# Side-chain changes in a nanobody designed against a Burkholderiales thioesterase

The starting design is a nanobody (VHH) that sits across a helix and neighbouring strands of a thioesterase from Burkholderiales. All structures and binding effects described here are computed, and none is measured.

Target sequence: MRIEIPEQKKFVHEMCMPIRWGDMDAYGHVNNTVYFRYMEQARVEWITSLGYSVAPGDESMLMMNGFCNFHQQLTYPGELILKTYIGNIGRSSLDVFTTMALTTEPDTMAAVGGATMVWVDLKSGKSLPWPDHVLSKLQ

Starting nanobody: QLQLVESGGGLVQAGGSMRLSCAASGSISSNLMGWHRQAPGKQRELVAAINYVFTTYDDSVKGRFTISRDNTKNTVYLQMNSLKVEDTAVYYCARITYAGGGLQYYWGQGTQVTVSS

Here is the predicted structure of the unmutated complex.
């Protein structure tokens, strides 16, 4: 299965982080599972930067899935730039995409990935439209 | 398997305050975490939930309860103020996921909260 990142997307956040020596596995490269941790950190930093908000009713955001396309091996030492985008904005869902590159080669993608976020009613488990104030914060 | 351990329950007078804690055995920073409660003879019901920076509250506790978390301690908190007798219940911490077309719950063992008049 191959998952493509759309060209139509909105940039929302950027961060840098070091590659740590302990991120590498016995083969001398960053283990593929660690790429997911980098992308998770980028999402957490972006969403945290938006500030706290109280959702209407018994509603919240949930992640449905995640993927990563690995293009380049990464090694310590190094520094990554991670860029976060949103796209495919639906009534009750949106996609969050993350690109990562070495800061020394920012136009060469080491990996690209994403996740789908959905807004749900926590009583029924059904999807609901994004509240206006939540969606406006995410954009 | 994620483990959730609630603490902080007990007896409190109406109008009083209490803070519940839910310690998780692993990272919860990107998880939907919830507090639910079950009064005798009633169904377990959502009290509050937190995911990332978004919080939600049942109408019966809005303005009185505050959910928060400390990601460095993998702990979720429920600060309960202006407690009422009807808040008496066993309080459960949960990790809530979306799988199989609906919500899935991973429950803690619960902590008793008793509010006396």
């Amino acid at each position: 299965m191959r998952i493509e990142i759309p060209e139509q997307k909105k940039f929302v956040h950027e961060m840098c982080m070091p590659i740590r020596w302990g991120d590498m596995d016995a083969y001398g490269h960053v283990n593929n599972t660690v790429y997911f941790r980098y992308m998770e950190q980028a999402r957490v930093e972006w969403i945290t930067s938006l500030g706290y908000s109280v959702a209407p009713g018994d509603e919240s955001m949930l992640m449905m899935n995640g993927f990563c396309n690995f293009h380049q091996q990464l090694t310590y030492p190094g520094e990554l730039i991670l860029k976060t985008y949103i796209g495919n904005i639906g009534r009750s869902s949106l996609d969050v995409f993350t690109t990562m590159a070495l800061t020394t080669e920012p136009d060469t993608m080491a990996a690209v990935g994403g996740a789908t976020m959905v807004w749900v009613d926590l009583k029924s488990g059904k999807s609901l439209p994004w509240p206006d104030h939540v969606l406006s914060k995410l954009q | 398997q994620l483990q959730l351990v609630e603490s902080g329950g007990g007896l409190v007078q109406a109008g009083g305050s209490m803070r519940l804690s839910c310690a998780a055995s692993g990272s919860i920073s990107s998880n939907l975490m919830g507090w639910h409660r079950q009064a005798p003879g009633k169904q377990r019901e959502l009290v509050a939930a937190i995911n990332y920076v978004f919080t939600t509250y049942d109408d019966s506790v809005k303005g009185r309860f505050t959910i928060s978390r400390d990601n460095t301690k993998n702990t979720v908190y429920l600060q309960m103020n202006s407690l009422k007798v009807e808040d008496t219940a066993v309080y459960y911490c949960a990790r809530i996921t979306y799988a199989g077309g609906g919500l899935q719950y991973y429950w803690g063992q619960g902590t008793q909260v008793t509010v006396s008049s």

Numbering runs sequentially along each chain and follows no antibody scheme. The binder's CDR2 lies against target Val44, Ile47 and Met61 and pairs its backbone with target Ser53 and Ala55. CDR1 reaches target Glu40 and Leu62, while CDR3 covers target Val120 and Leu122.

Each variant changes the best nanobody so far, called the reference, and replaces it only by coming out ahead.

## 1. L32Y, N51Y, F54L

Binder Leu32 touches target Leu62 and Leu122, Asn51 hydrogen-bonds to the target's Met61 backbone, and Phe54 meets target Ser53, Met61, Val134 and Leu138. With L32Y, N51Y and F54L, the variant comes out far behind in the prediction. No reliable pose emerges. The tyrosines may crowd the interface, but the three effects cannot be separated.

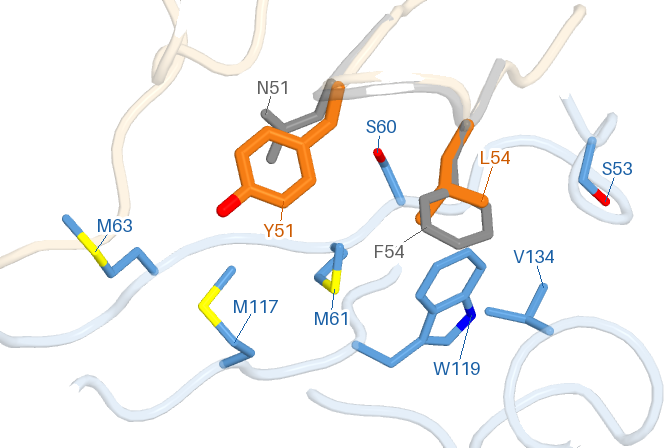
F54L and N51Y overlaid on the reference pose near target Ser60, Met61 and Trp119, with old side chains gray, new ones orange and target residues blue. Dashes in these pictures mark polar contacts in a single prediction; the discussion ignores those that don't recur across predictions.

## 2. L103I

L103I moves the branch point of a CDR3 leucine resting on target Leu122 and Gly125. The prediction puts this variant behind. Its placement is uncertain, which suggests that side-chain shape matters here as well as hydrophobicity.

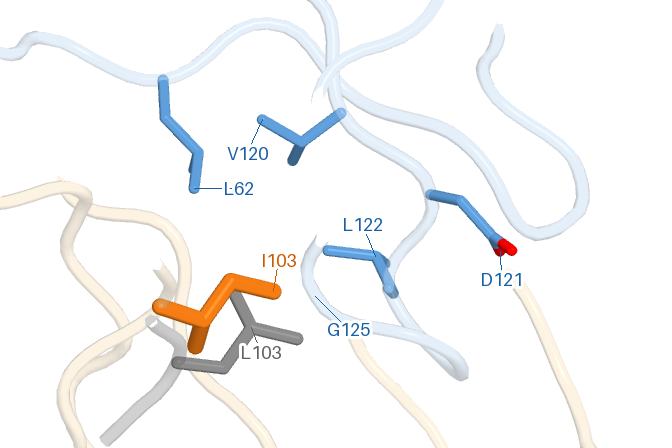
L103I beside target Val120, Leu122 and Gly125.

## 3. G102E

G102E replaces a CDR3 glycine that has no persistent target contact. The variant comes out ahead and becomes the reference. Binder Glu102 also lacks a steady partner in this model, so the contacts do not explain the gain.

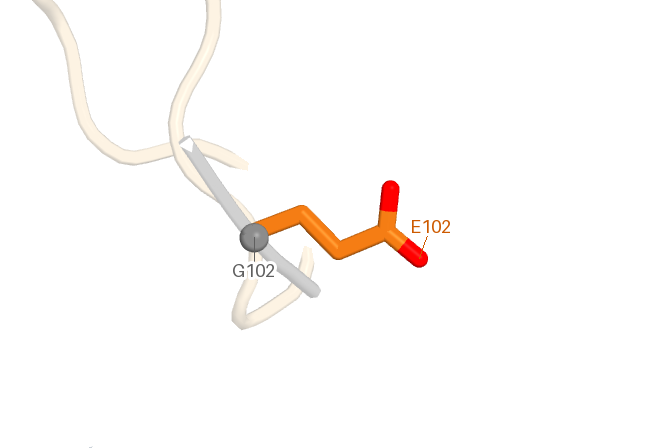
G102E, with no target residue near enough to draw.

## 4. T55V, Y57S, Y98T

Binder Thr55 pairs its backbone with target Ser53 and Ala55, Tyr57 grazes target Gly57 and Asp58, and Tyr98 covers target Leu62, Met64, Val118 and Val120. Together, T55V, Y57S and Y98T fall far behind in the prediction. The variant has no dependable pose, perhaps because threonine cannot cover the hydrophobic patch under the ring at 98, though the other changes may contribute.

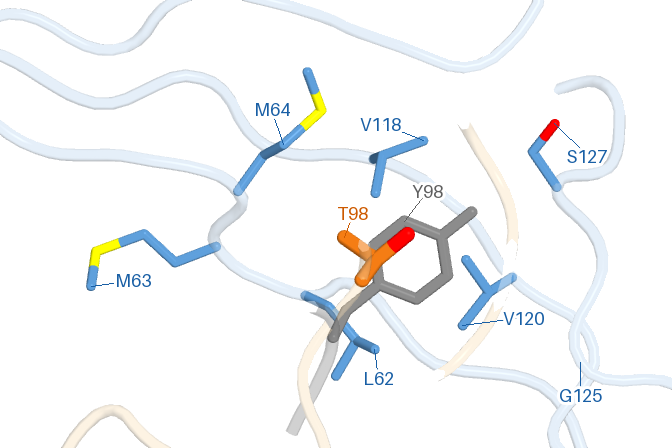
Y98T facing target Leu62, Met64, Val118 and Val120.

## 5. N31S, V53A, Q104Y

N31S and Q104Y alter residues without steady contacts, while V53A shortens a valine lying against target Ile47, Thr48, Gly51 and Tyr52. This combination comes out behind. The alanine only brushes target Thr48 and Ser53, and the other two positions remain unengaged, so lost packing is a plausible cause.

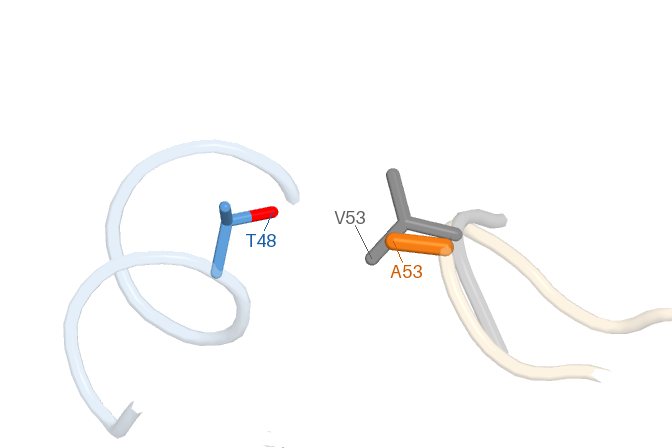
V53A near target Thr48, with the earlier binder overlaid on the new pose.

## 6. Y52F, T55P, Y98F

Y52F and Y98F remove hydroxyls from two rings, the first against target Val44, Ile47 and Met61, the second on the patch around target Val118. T55P replaces the threonine paired with target Ser53 and Ala55. The variant comes out ahead in the prediction, and all three changes join G102E in the reference.

Binder Phe52 meets target Val44, Ile47 and Met117, and Phe98 keeps its patch while adding target Ser127. Pro55, which has no backbone NH, retains only the bond to target Ala55 but rests on target Val54. The nonpolar surfaces may prefer rings without hydroxyls, and proline may stiffen the loop, although no change is isolated.

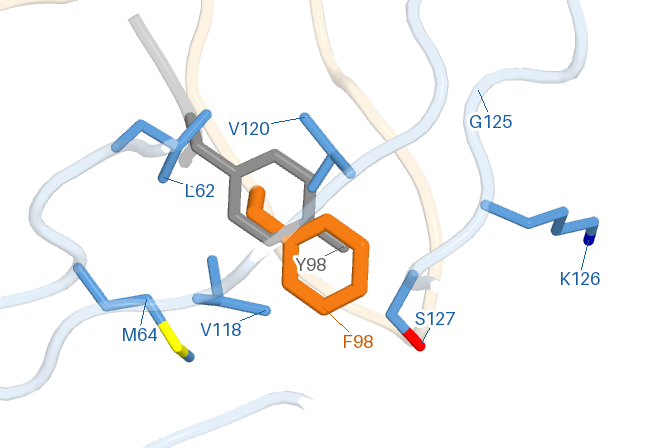
Y98F among target Leu62, Met64, Val118, Val120 and Ser127.

## 7. N51L

N51L replaces an asparagine that hydrogen-bonds to target Ser60 and the Met61 backbone. In the prediction, it lands far behind. The leucine touches target Pro56 and Met61, and the pose shifts. Leucine is similar in size but its side chain cannot hydrogen-bond, so the amide probably helps position CDR2.

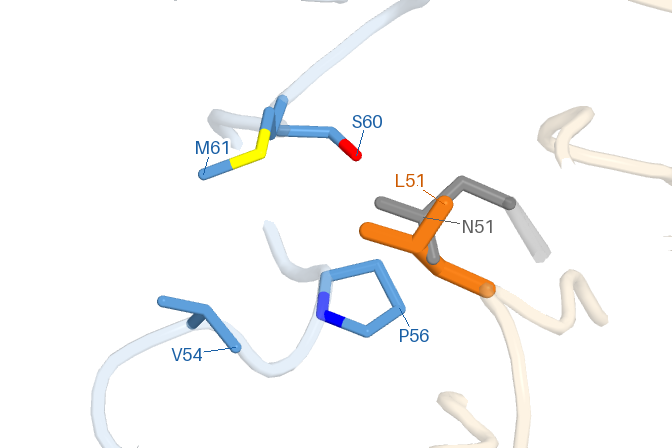
N51L near target Pro56, Ser60 and Met61.

## 8. S30N, V53A, F98Y

Binder Ser30 bonds to target Glu40, Val53 touches target Ile47, and Phe98 covers the hydrophobic strand patch. S30N, V53A and F98Y leave the design far behind. The asparagine bonds to target Arg43 and the Glu40 backbone, but the alanine has no steady contact and the tyrosine loses target Ser127. Reduced packing and the restored hydroxyl may both carry a cost.

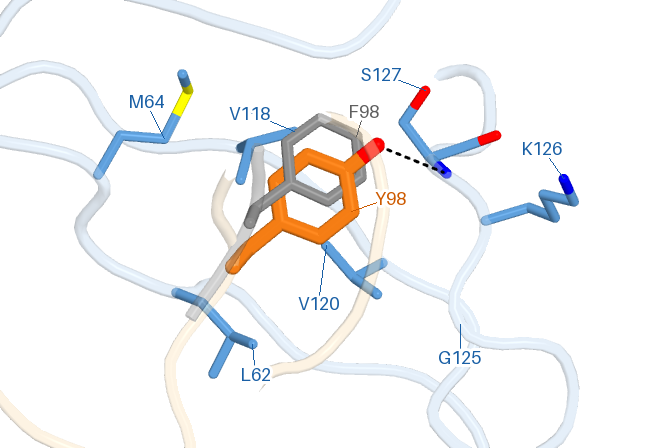
F98Y beside target Leu62, Met64, Val118 and Ser127.

## 9. S29D, P55M, T56M

Binder Ser29 bonds to target Glu40, Pro55 holds target Val54 and Ala55, and Thr56 bonds to the target's Glu59 backbone. The variant carrying S29D, P55M and T56M comes out far behind. The aspartate forms a salt bridge with target Arg37 but sits near the like-charged target Glu40, and neither methionine keeps its predecessor's hydrogen bond. Repulsion and lost bonds could each contribute.

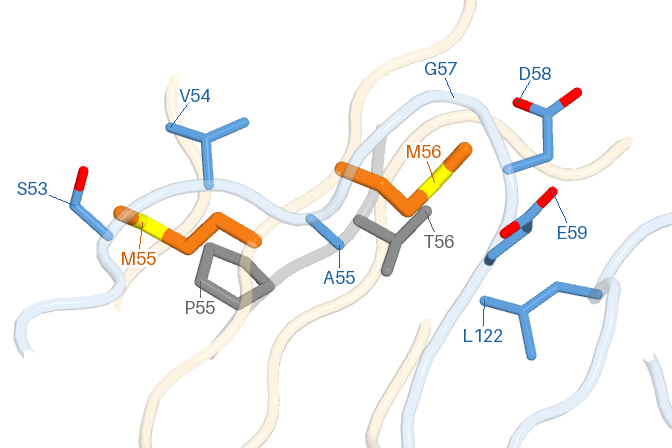
T56M and P55M along target Val54, Ala55, Asp58 and Glu59.

## 10. S30G, F52W, F54T

S30G removes a hydroxyl bonded to target Glu40, F52W enlarges the ring on target Val44 and Ile47, and F54T replaces a ring touching target Tyr52, Ala55, Met61 and Trp119. The prediction places this variant behind. The tryptophan reaches further, to target Met61, Leu62 and Met63, but the glycine keeps only a backbone bond and the threonine loses target Met61 and Trp119. These losses may outweigh the added packing.

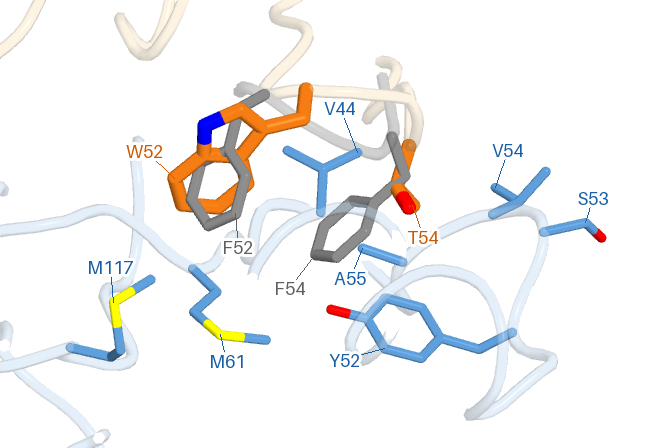
F52W and F54T with target Val44, Tyr52, Met61 and Met117.

## 11. A99G, E102G, L103V

In the current reference, binder Ala99 has no steady partner, Glu102 forms a salt bridge with target Lys126, and Leu103 rests on target Val120, Leu122 and Gly125. A99G, E102G and L103V come out far behind. The salt bridge disappears, the valine misses target Leu122, and the pose moves. Two added glycines may also loosen CDR3.

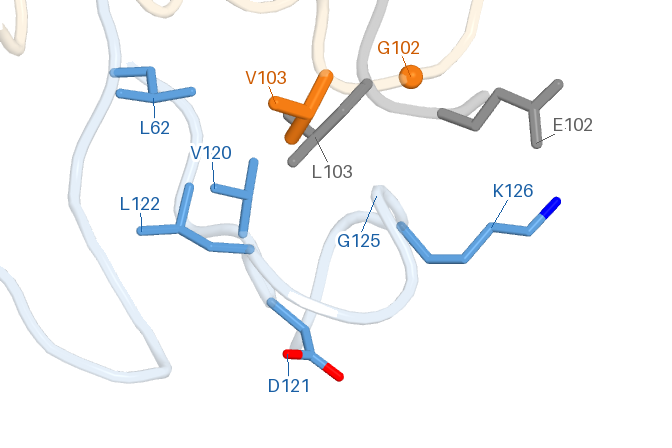
L103V and E102G near target Val120, Leu122 and Lys126.

## 12. F98D

F98D substitutes a carboxylate for the ring covering target Leu62, Met64, Val118 and Val120. The variant finishes far behind in the prediction. It cannot be placed reliably, probably because a short, charged side chain both gives up packing and is costly to bury on a nonpolar surface.

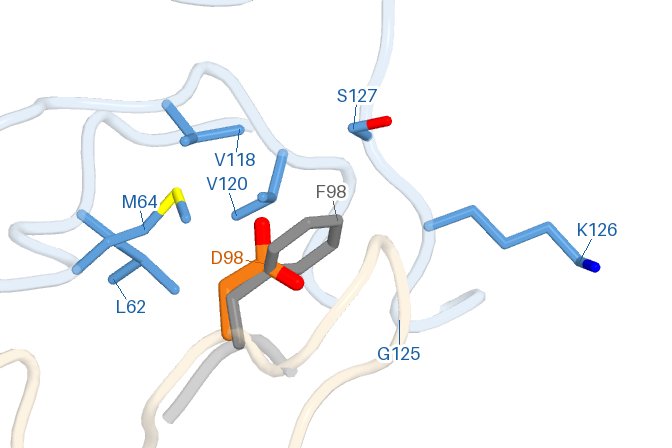
F98D facing target Leu62, Met64, Val118 and Val120.

## 13. L103H

L103H puts an imidazole where leucine meets target Val120, Leu122 and Gly125. This change comes out far behind. No trustworthy pose results. Taken with the isoleucine variant, this suggests that the site favors both the shape and the nonpolar character of leucine.

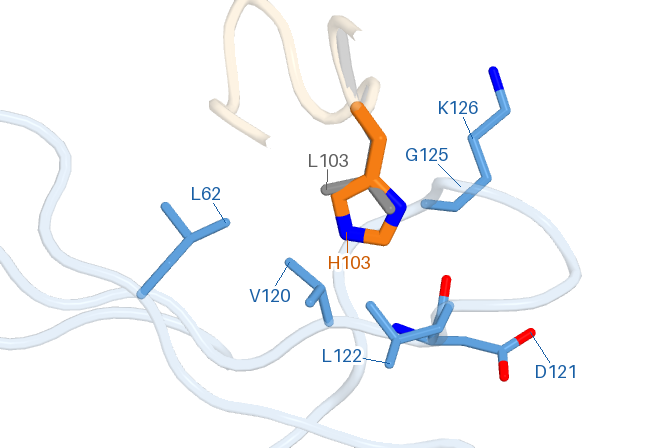
L103H overlaid on the reference pose near target Val120, Leu122 and Gly125.

## 14. S30T, P55V, D58K

Binder Ser30 bonds to target Glu40, Pro55 rests on target Val54, and binder Asp58 pairs with target Lys123 while lying near the target's own Asp58. With S30T, P55V and D58K, the design drops far behind. The valine restores backbone pairing with target Ser53, but the Glu40 bonds from position 30, the proline's packing and the salt bridge are gone. Relieving the like-charge contact apparently does not compensate.

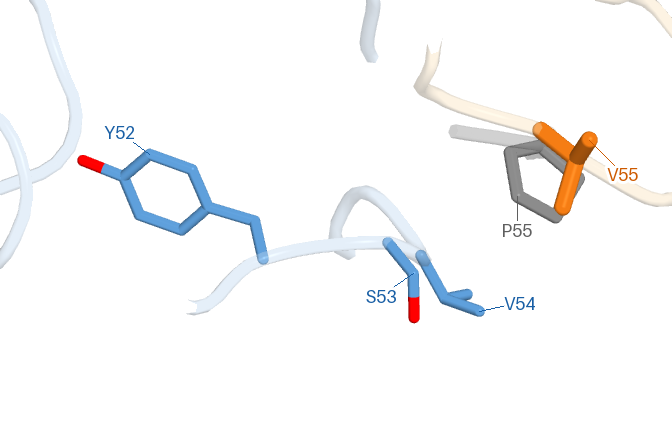
P55V beside target Tyr52, Ser53 and Val54.

## 15. L32Y

L32Y, now alone, enlarges the CDR1 leucine touching target Leu62. The prediction leaves it far behind. The pose is unresolved, consistent with too little room for a tyrosine. This change could have been enough to set back variant 1.

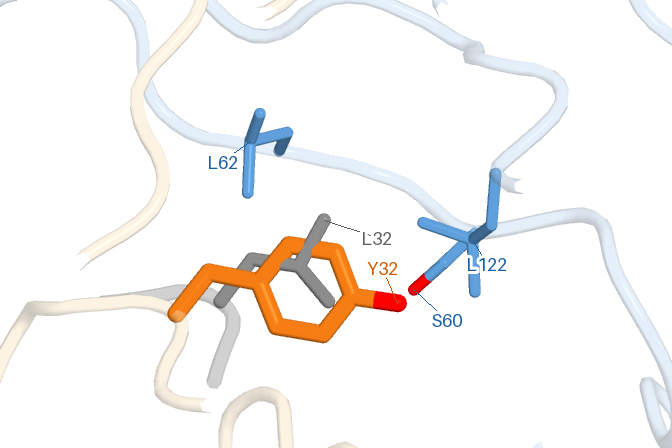
L32Y near target Ser60, Leu62 and Leu122.

## 16. L32I, V53G, E102T

L32I, V53G and E102T alter the residues contacting target Leu62, Ile47 and Lys126, respectively. The variant comes out far behind. The isoleucine still touches target Leu62, but the glycine has no steady contact and the threonine trades the salt bridge for a bond to the target's Gly125 backbone. The latter two changes offer the more evident explanation, though neither is isolated.

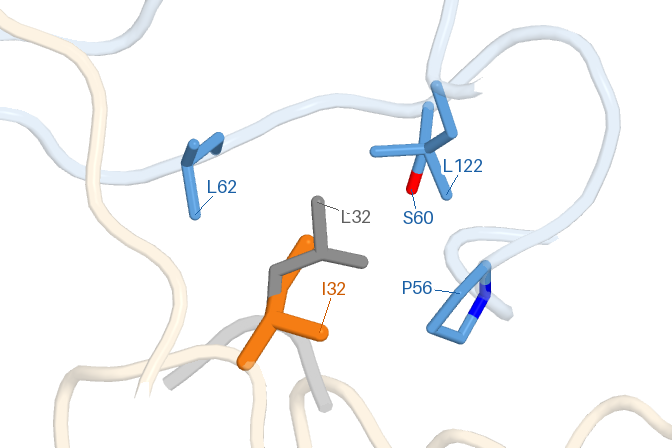
L32I with target Pro56, Ser60, Leu62 and Leu122.

## 17. Y57V

Y57V shrinks a CDR2 tyrosine that only skims target Val54, Gly57 and Asp58. It ends far behind in the prediction. The valine has no lasting contact, while binder Val53 loses target Ile47 and binder Phe54 loses target Met61. The tyrosine may therefore support the shape of the loop.

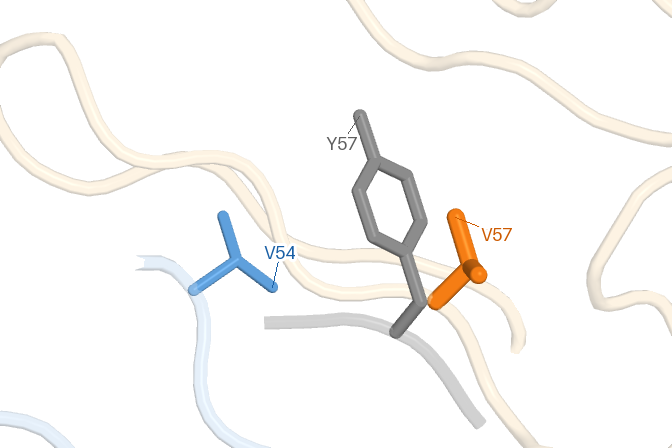
Y57V near target Val54.

## The final design

Variant 6 is the best overall, carrying Y52F, T55P, Y98F and G102E. It comes out far ahead of the starting design in the prediction, and its modelled interface is moderately confident.

Final nanobody: QLQLVESGGGLVQAGGSMRLSCAASGSISSNLMGWHRQAPGKQRELVAAINFVFPTYDDSVKGRFTISRDNTKNTVYLQMNSLKVEDTAVYYCARITFAGGELQYYWGQGTQVTVSS

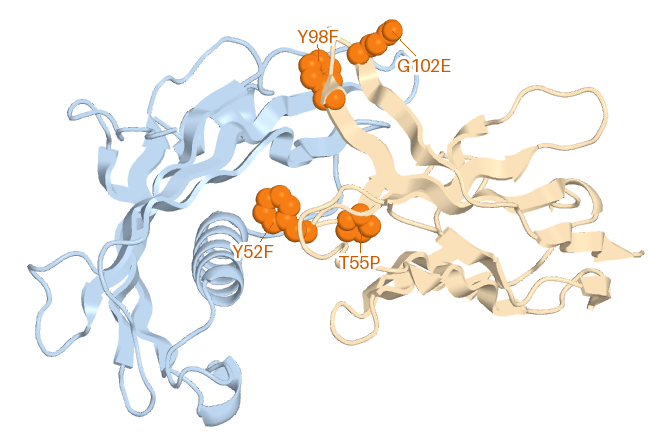
The final complex, with the target pale blue, the binder pale orange and side chains that differ from the start as orange spheres.

## What this target wants from a binder

The predictions favor closely fitted nonpolar side chains on two surfaces. Binder Leu32, Phe98 and Leu103 cover the target strands around Leu62 and Val120. Binder Phe52, Val53, Phe54 and Pro55 line the region around target Ile47, Val54 and Met61, although the evidence for these four comes only from combined changes.

Among polar residues, the predictions favor an amide at binder position 51 for target Ser60 and Met61. Less directly, they support serines at 29 and 30 for target Glu40, threonine at 56 for the target's Glu59 backbone, and acids at 58 and 102 for target Lys123 and Lys126.

The single changes argue against tyrosine at binder position 32, leucine at 51, aspartate at 98, and isoleucine or histidine at 103. The predictions also favor keeping binder Tyr57, even though it makes little direct contact.